# Side-chain changes in a nanobody against a bacterial DUF4442 protein

The nanobody covered a mixed surface of helix, strand and loop on a bacterial DUF4442 domain-containing protein. This surface took in the target's N-terminal region, a central helix, the loop and strand that follow it, and a patch near the C-terminus. All structures and outcomes described here were predicted by computation, and none was measured.

Target sequence: MPLPTELARHLTEEKIAFVQRSGLRAEVLEPGYVRLRMPGAGNENHIGSMYAGALFTLAELPGGALFLTSFDSARFYPIVKEMTLRFRRPAKGDIRVEARLDAERIRQLETEAGERGKAEYSLELQLTDEQGEVVAESAALYQLRSHARP

Starting nanobody: QVQLVETGGGLVQPGGSLRLSCTASGFTIGDADMIWVRQAPGKGLEWLSLIEKKNGKKSYADSVKGRFTISRDNAKNTLYLQMNSLQPDDTAVYFCARIIYLNGYGGLIGRVHWGQGTQVTVSS

This is the structural model for those sequences.
Amino acid sequence: MPLPTELARHLTEEKIAFVQRSGLRAEVLEPGYVRLRMPGAGNENHIGSMYAGALFTLAELPGGALFLTSFDSARFYPIVKEMTLRFRRPAKGDIRVEARLDAERIRQLETEAGERGKAEYSLELQLTDEQGEVVAESAALYQLRSHARP
Amino acid sequence: QVQLVETGGGLVQPGGSLRLSCTASGFTIGDADMIWVRQAPGKGLEWLSLIEKKNGKKSYADSVKGRFTISRDNAKNTLYLQMNSLQPDDTAVYFCARIIYLNGYGGLIGRVHWGQGTQVTVSS
């Protein structure tokens, strides 16, 4: 049973102190789809583009947010196996990321993790500026795992 | 073994009050983030409130802010939800839950241990 949307928003925006200070907002939180925004103001590097750490934070959070909205956290948890972030162009202004897993893929992953103890999945994401231009790309490999018995 | 048992539900008239209790065993309630949620008939889960481990910082959903109060008593290992000004649309099964945040990378990951639930019915 996925978490209620408002709890997932609270956890995503306010529970990690660094994320709260950054001003990151969860614009959309739905089963299988999330959209997050990192504000440019307050997150600039020394030249006025978005600090790479803020970009990494924005790229890193969608996996956890999707997990909260989409998977049964009483039965499963994800771990990140690896993650890369590729910088494409200077990030100016607010930067957004969208992440999707369709309902059939979610069911398949939970079935596999329930039967075999784990299942792997990947997220490949594009971080975009206010004009829709891709400023960075991420790739992350996750493993969905079953909890030990309750 | 971890258990959460809710009590204090029942029938109440509109405008009335109830206090729900959630007694924990198998862990120390002050060492975990604890939540209240509810599920109305035919609806999904609705988050109501959270109290943070250690520091006791409280958070509320807009729908219950000002009417509901979360608290805990570490000596009794018990979580509470004080509900005031109850209306018929507060009718639901109310659950407490424990959130455990796991060590790892990849944002906020956690396991949820749910209680059994207690029925609250608000009716004339």

Residues are numbered sequentially along each chain, without an antibody scheme. At the start, binder D33 and E52 formed salt bridges with target K15, while binder I35, L45, W47 and S59 lay along the target's N-terminal stretch. The binder's CDR3 loop reached target K15, E60, S73, Y77, P78 and H147. Each step was made on the best design so far and compared with it, and changes were carried forward only where stated.

## Step 1: D33L+L108D

D33L+L108D scored far below the starting design. Leucine at CDR1 position 33 could not keep the salt bridge to target K15, and CDR3 position 108, which had grazed target G64, lost steady contact. New packing of binder L50 on target H10 and binder W114 on target L3 evidently did not compensate.

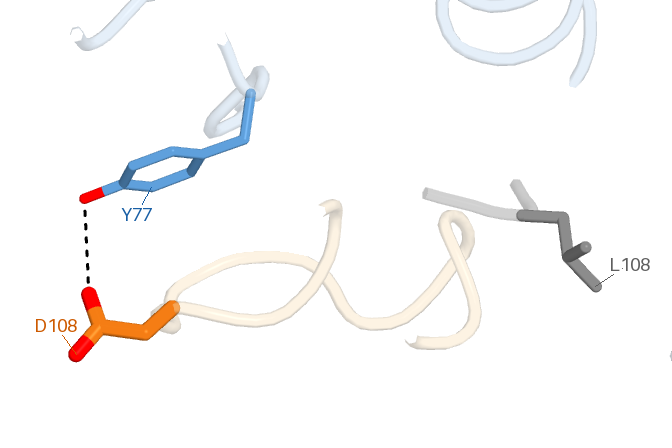
L108D and target Y77, with the old binder laid onto the new pose, the old side chain gray, the new one orange and the target blue. Throughout, dashed lines are the polar contacts of just the one model drawn; the discussion ignores those that don't recur across predictions.

## Step 2: Y105I

Y105I was predicted to be harmless, though no improvement. The CDR3 tyrosine had only brushed target E60 and V80, and isoleucine brushed V80 alone, suggesting that the aromatic ring contributed little.

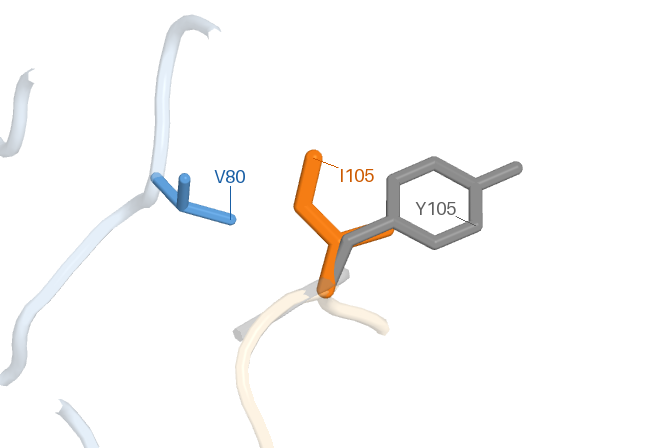
Y105I with target V80.

## Step 3: D33E+Y105Q

D33E+Y105Q was computed to be unfavorable. The longer glutamate preserved the salt bridge to target K15, and glutamine made only glancing contact with target E60, I79 and V80. These contacts did not explain the decline.

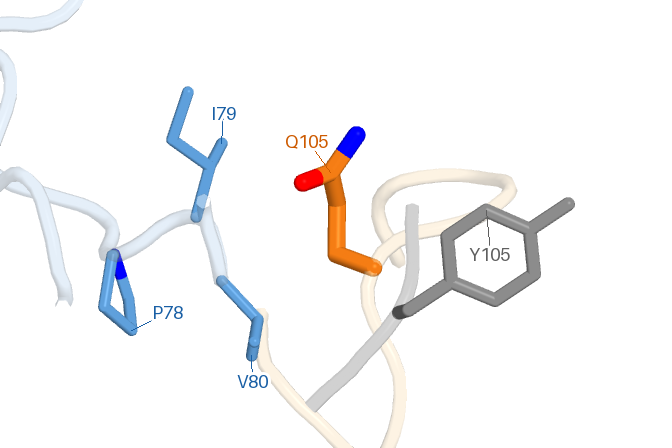
Y105Q with target P78, I79 and V80.

## Step 4: L108D

On its own, L108D scored below the starting design. Aspartate grazed target G64 as leucine had, and binder Y105 gained packing on target V80. A carboxylate may have been costly to desolvate in this largely nonpolar neighborhood. The larger drop in step 1 implied that D33L had added a penalty of its own.

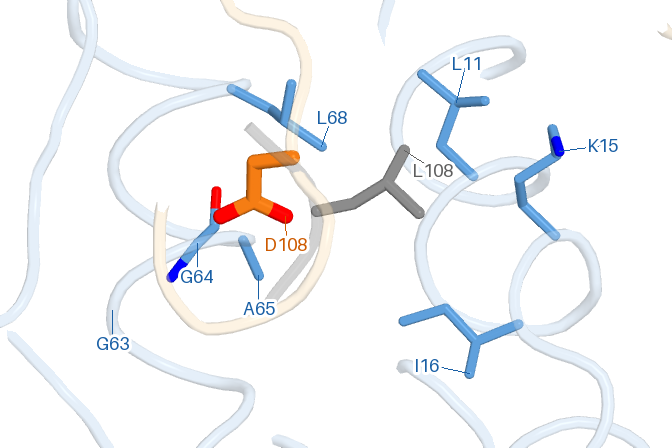
L108D with target L11, K15, I16, G64 and L68.

## Step 5: E52Q+G107E

E52Q+G107E was predicted to be very harmful. In CDR2, neutral glutamine reduced the salt bridge with target K15 to a faint touch. In CDR3, position 107 lost its backbone hydrogen bond to target E60 and made no lasting contact. Repulsion between the glutamates was plausible, but neither change was tested alone.

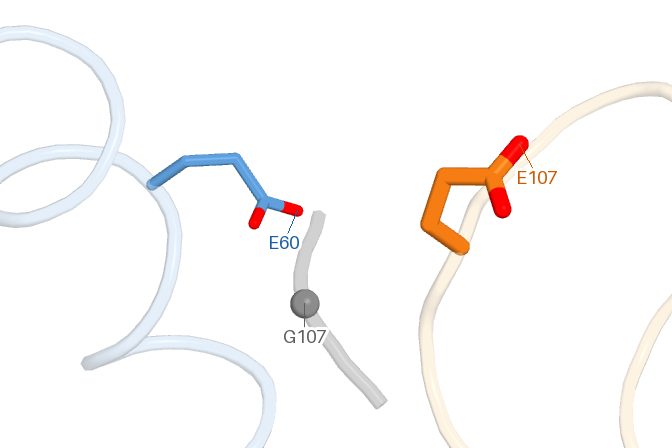
G107E and target E60, with the old binder laid onto the new pose.

## Step 6: G106A+G110A

G106A+G110A scored above the starting design and was carried forward. Binder position 106 traded a backbone hydrogen bond to target E60 for packing on target Y142. Position 110, previously in loose contact, gained a backbone hydrogen bond to target S73.

Elsewhere in CDR3, G104 paired its backbone with that of target V80, while L108 and R111 settled against target L68 and S73, respectively. Binder E52 lost its salt bridge, and binder L45 left target P4. Alanine restricts the backbone more than glycine and may have steadied the loop, although the contributions of the two changes were not separated.

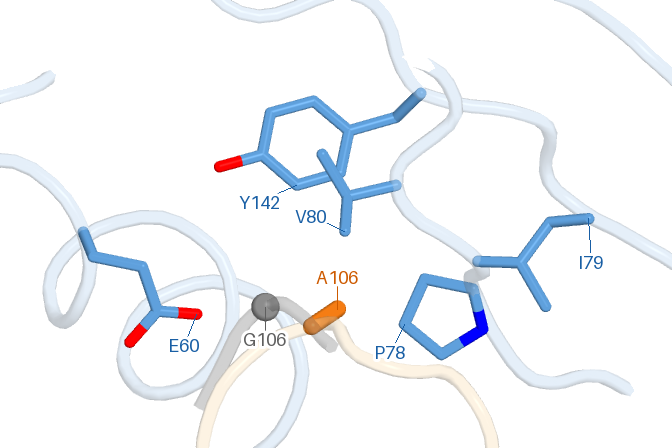
G106A with target E60, P78, I79, V80 and Y142.

## Step 7: A106Y

A106Y was computed to be unfavorable relative to the best design so far. Tyrosine rested on target V80 instead of Y142. Binder G104 lost its backbone bond to that valine, and binder W47 lost its packing on target P4. The large ring probably crowded the loop away from the strand.

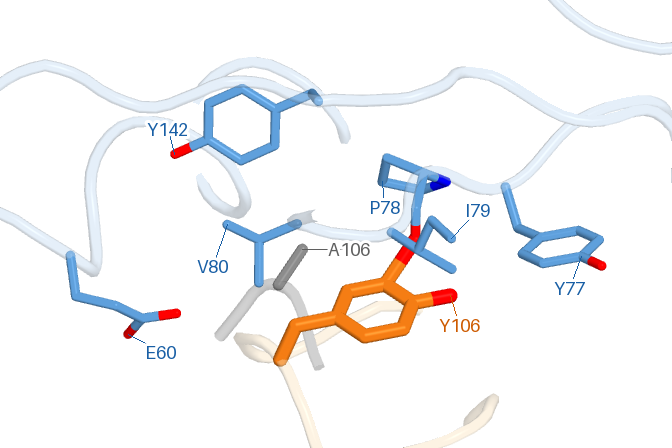
A106Y with target E60, V80 and Y142.

## Step 8: L108E

L108E was predicted to be harmful. Leucine had nestled among target L11, K15, I16 and L68, whereas glutamate lay against target Y77 and I79 in a shifted pose. Binder G107 and I109 gained backbone pairing with target V80 and P78, but the hydrogen bonds from binder S59, G104 and G107 to target H10, V80 and E60 disappeared. Despite its lysine, the original patch appeared to suit a hydrocarbon better than an acid.

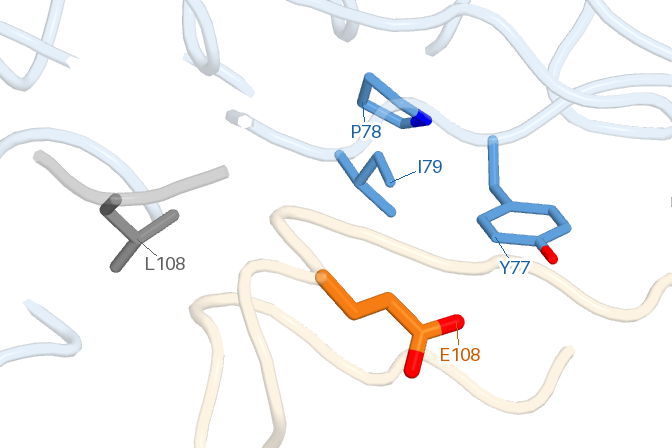
L108E and target Y77, P78 and I79, with the old binder laid onto the new pose.

## Step 9: G104F+A110Y

With G104F+A110Y, the nanobody scored far below the best design so far. Phenylalanine lost the backbone pairing with target V80 and found no stable partner. Tyrosine gave up the bond to target S73 to lie on target L11 and L68, while binder L108 lost its packing on target K15. A restored salt bridge from binder E52 and some new packing did not offset what was probably a disturbed loop backbone.

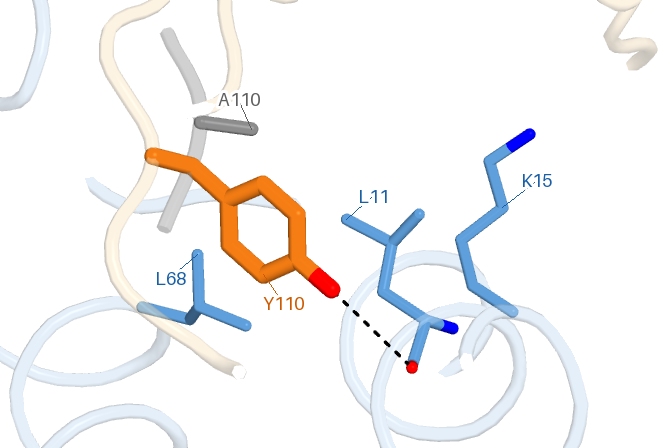
A110Y with target L11, K15 and L68.

## Step 10: L108F+A110L

L108F+A110L scored about level with the best design so far and was not kept. Phenylalanine covered the same target residues as leucine had: L11, K15, I16 and L68. Position 110 exchanged its bond to target S73 for packing on target L3 and L68. Binder E52 regained its salt bridge, while binder G104 lost its strand pairing and binder V112 left target L3. Gains and losses seemed to cancel.

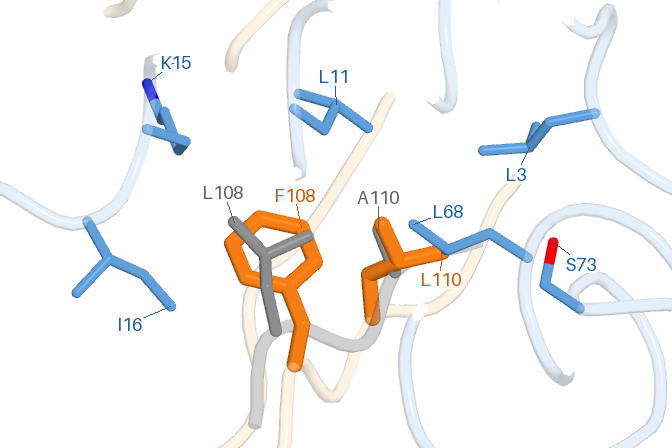
L108F+A110L with target L3, L11, K15, I16, L68 and S73.

## Step 11: V112T

V112T was predicted to be helpful and was retained. Valine, near the end of CDR3, had leaned on target L3. Threonine instead paired its backbone with that of target S73 and also hydrogen-bonded to that serine and to the backbone of target A74. It resembles valine in shape but carries a hydroxyl, which likely suited this polar loop. Binder L45 returned to target P4, and binder E52 again bridged to target K15.

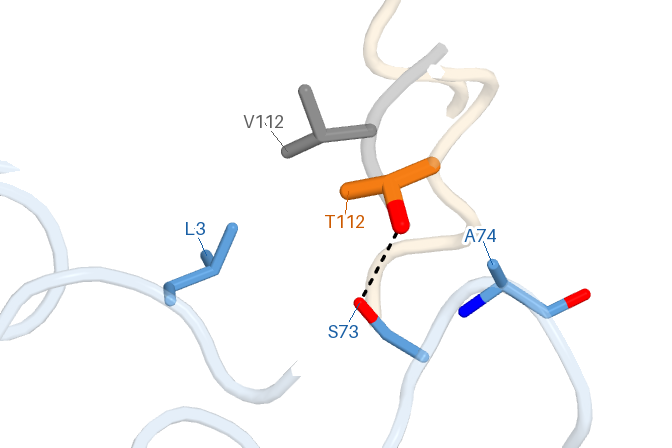
V112T with target L3, S73 and A74.

## Step 12: A106G

The reversion A106G was computed to be neutral, so alanine stayed. Alanine had been pairing its backbone with target G64 and packing on target Y142, whereas glycine bonded through its backbone to target E60. Binder G104 lost its strand pairing, and binder Y101 left target L11. Either small residue seemed adequate, hinting that G110A mattered more in step 6, although the background had since changed.

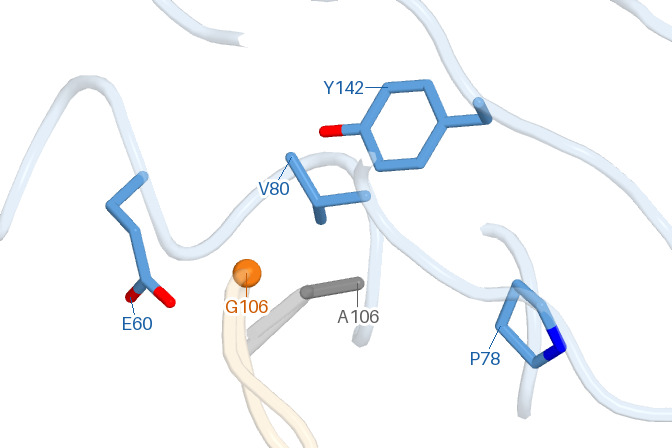
A106G with target E60, P78, V80 and Y142.

## Step 13: G104Y+G107V

G104Y+G107V scored below the best design so far. Like phenylalanine earlier, tyrosine at 104 forfeited the backbone bond to target V80 without a replacement. Valine at 107 pressed against target I16 and E60 instead of hydrogen-bonding to the latter. Binder A106 came away from target G64 and Y142, and binder L108 from target K15. One or both glycines may have allowed a turn that larger residues disfavor.

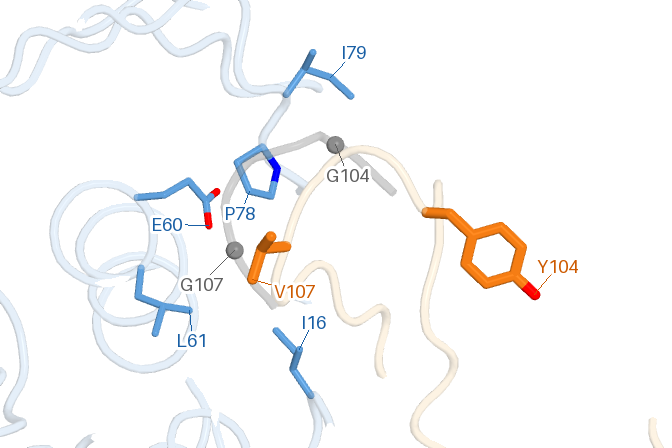
G104Y+G107V with target I16, E60, L61, P78 and I79.

## Step 14: D33S+T112I

D33S+T112I was computed to be strongly unfavorable. Short, uncharged serine lost the salt bridge to target K15. Isoleucine abandoned the hydrogen bonds to target S73 and A74 and lay on target L3, as valine had. Binder L108 and W114 also lost packing on target L68 and M1, respectively. Both polar anchors went together, so the cost could not be apportioned.

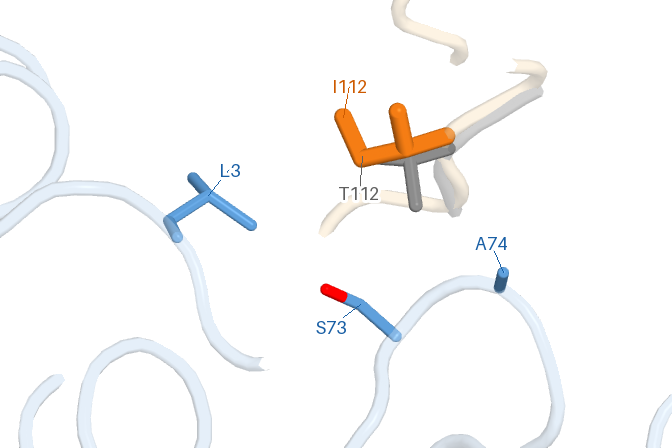
T112I with target L3, S73 and A74.

## Step 15: Y105G+L108V

Y105G+L108V was computed to be favorable and was carried forward. Glycine skimmed target E60 and V80 just as tyrosine had. The shorter valine kept target L11, K15 and I16 but no longer packed on L68. Binder R111 gained hydrogen bonds to the backbone of target R149 and P150, while binder A106 left target Y142. A less bulky loop may have seated more easily, but neither change could be credited alone.

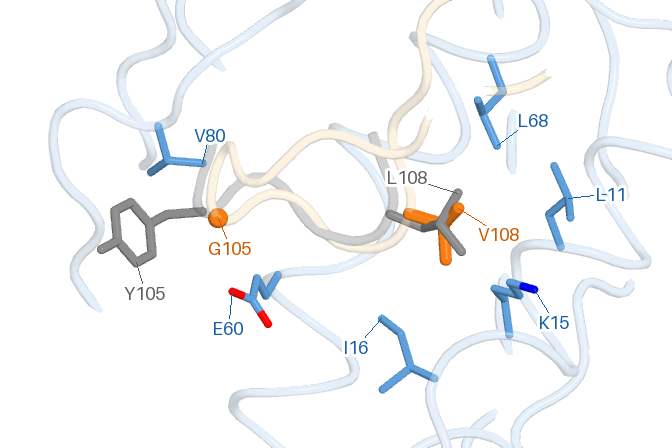
Y105G+L108V with target L11, K15, I16, E60, L68 and V80.

## Step 16: G107F

G107F was predicted to be harmful. Glycine by then only lightly touched target I16, E60 and L61. Phenylalanine made a backbone bond to target E60 and packed widely, on target E60, L61, G63, G64, P78, V80 and Y142. However, binder A106 and R111 lost their bonds to target G64 and R149, and binder I109 left target F67. The ring apparently gained its contacts at its neighbors' expense.

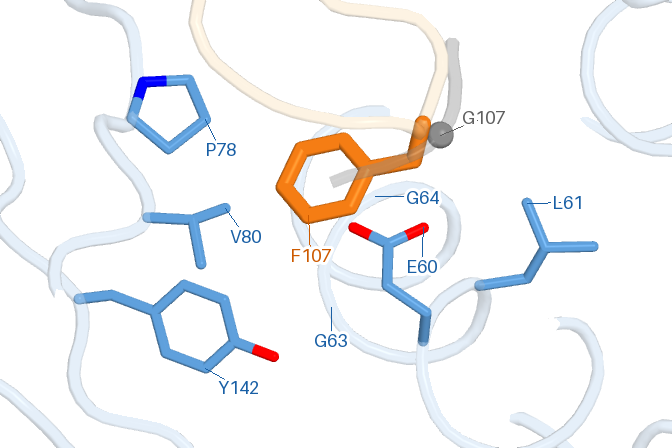
G107F with target E60, L61, G63, G64, P78, V80 and Y142.

## Y105G+G106A+L108V+G110A+V112T

The best design overall, from step 15, combined these CDR3 changes. It scored far above the start, and its interface was predicted with confidence.

Final nanobody: QVQLVETGGGLVQPGGSLRLSCTASGFTIGDADMIWVRQAPGKGLEWLSLIEKKNGKKSYADSVKGRFTISRDNAKNTLYLQMNSLQPDDTAVYFCARIIYLNGGAGVIARTHWGQGTQVTVSS

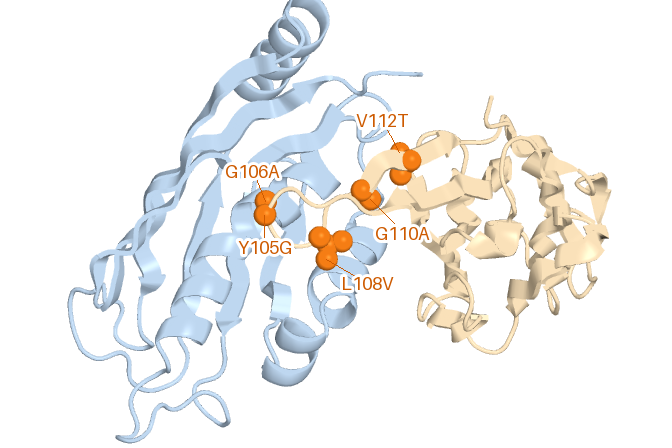
The final complex, with the target pale blue, the binder pale orange and the side chains that differ from the start as orange spheres.

## What this target wants from a binder

The predictions favored an acid at binder position 33 facing target K15, a nonpolar residue at 108 against target L11 and I16, and threonine at 112 for hydrogen bonding to target S73 and A74. They also favored a compact CDR3, with glycine at 104 and 107, alanine or glycine at 106, and alanine at 110, although leucine there was tolerated alongside L108F. Position 105 needed no aromatic ring.

The remaining interface was never varied. Binder I35, L45, W47, S59, Y101 and W114 covered the target's N-terminal region, binder L102 and I109 lay on target Y77 and P78, and binder R111 held the target's C-terminal tail.

The predictions disfavored acids at binder position 108, aromatic rings at 106 or 107, and combinations that put a ring at 104 or removed the charge at 33 or 52. Overall, they favored small residues that let the CDR3 backbone approach the target over large ones that simply touched more of it.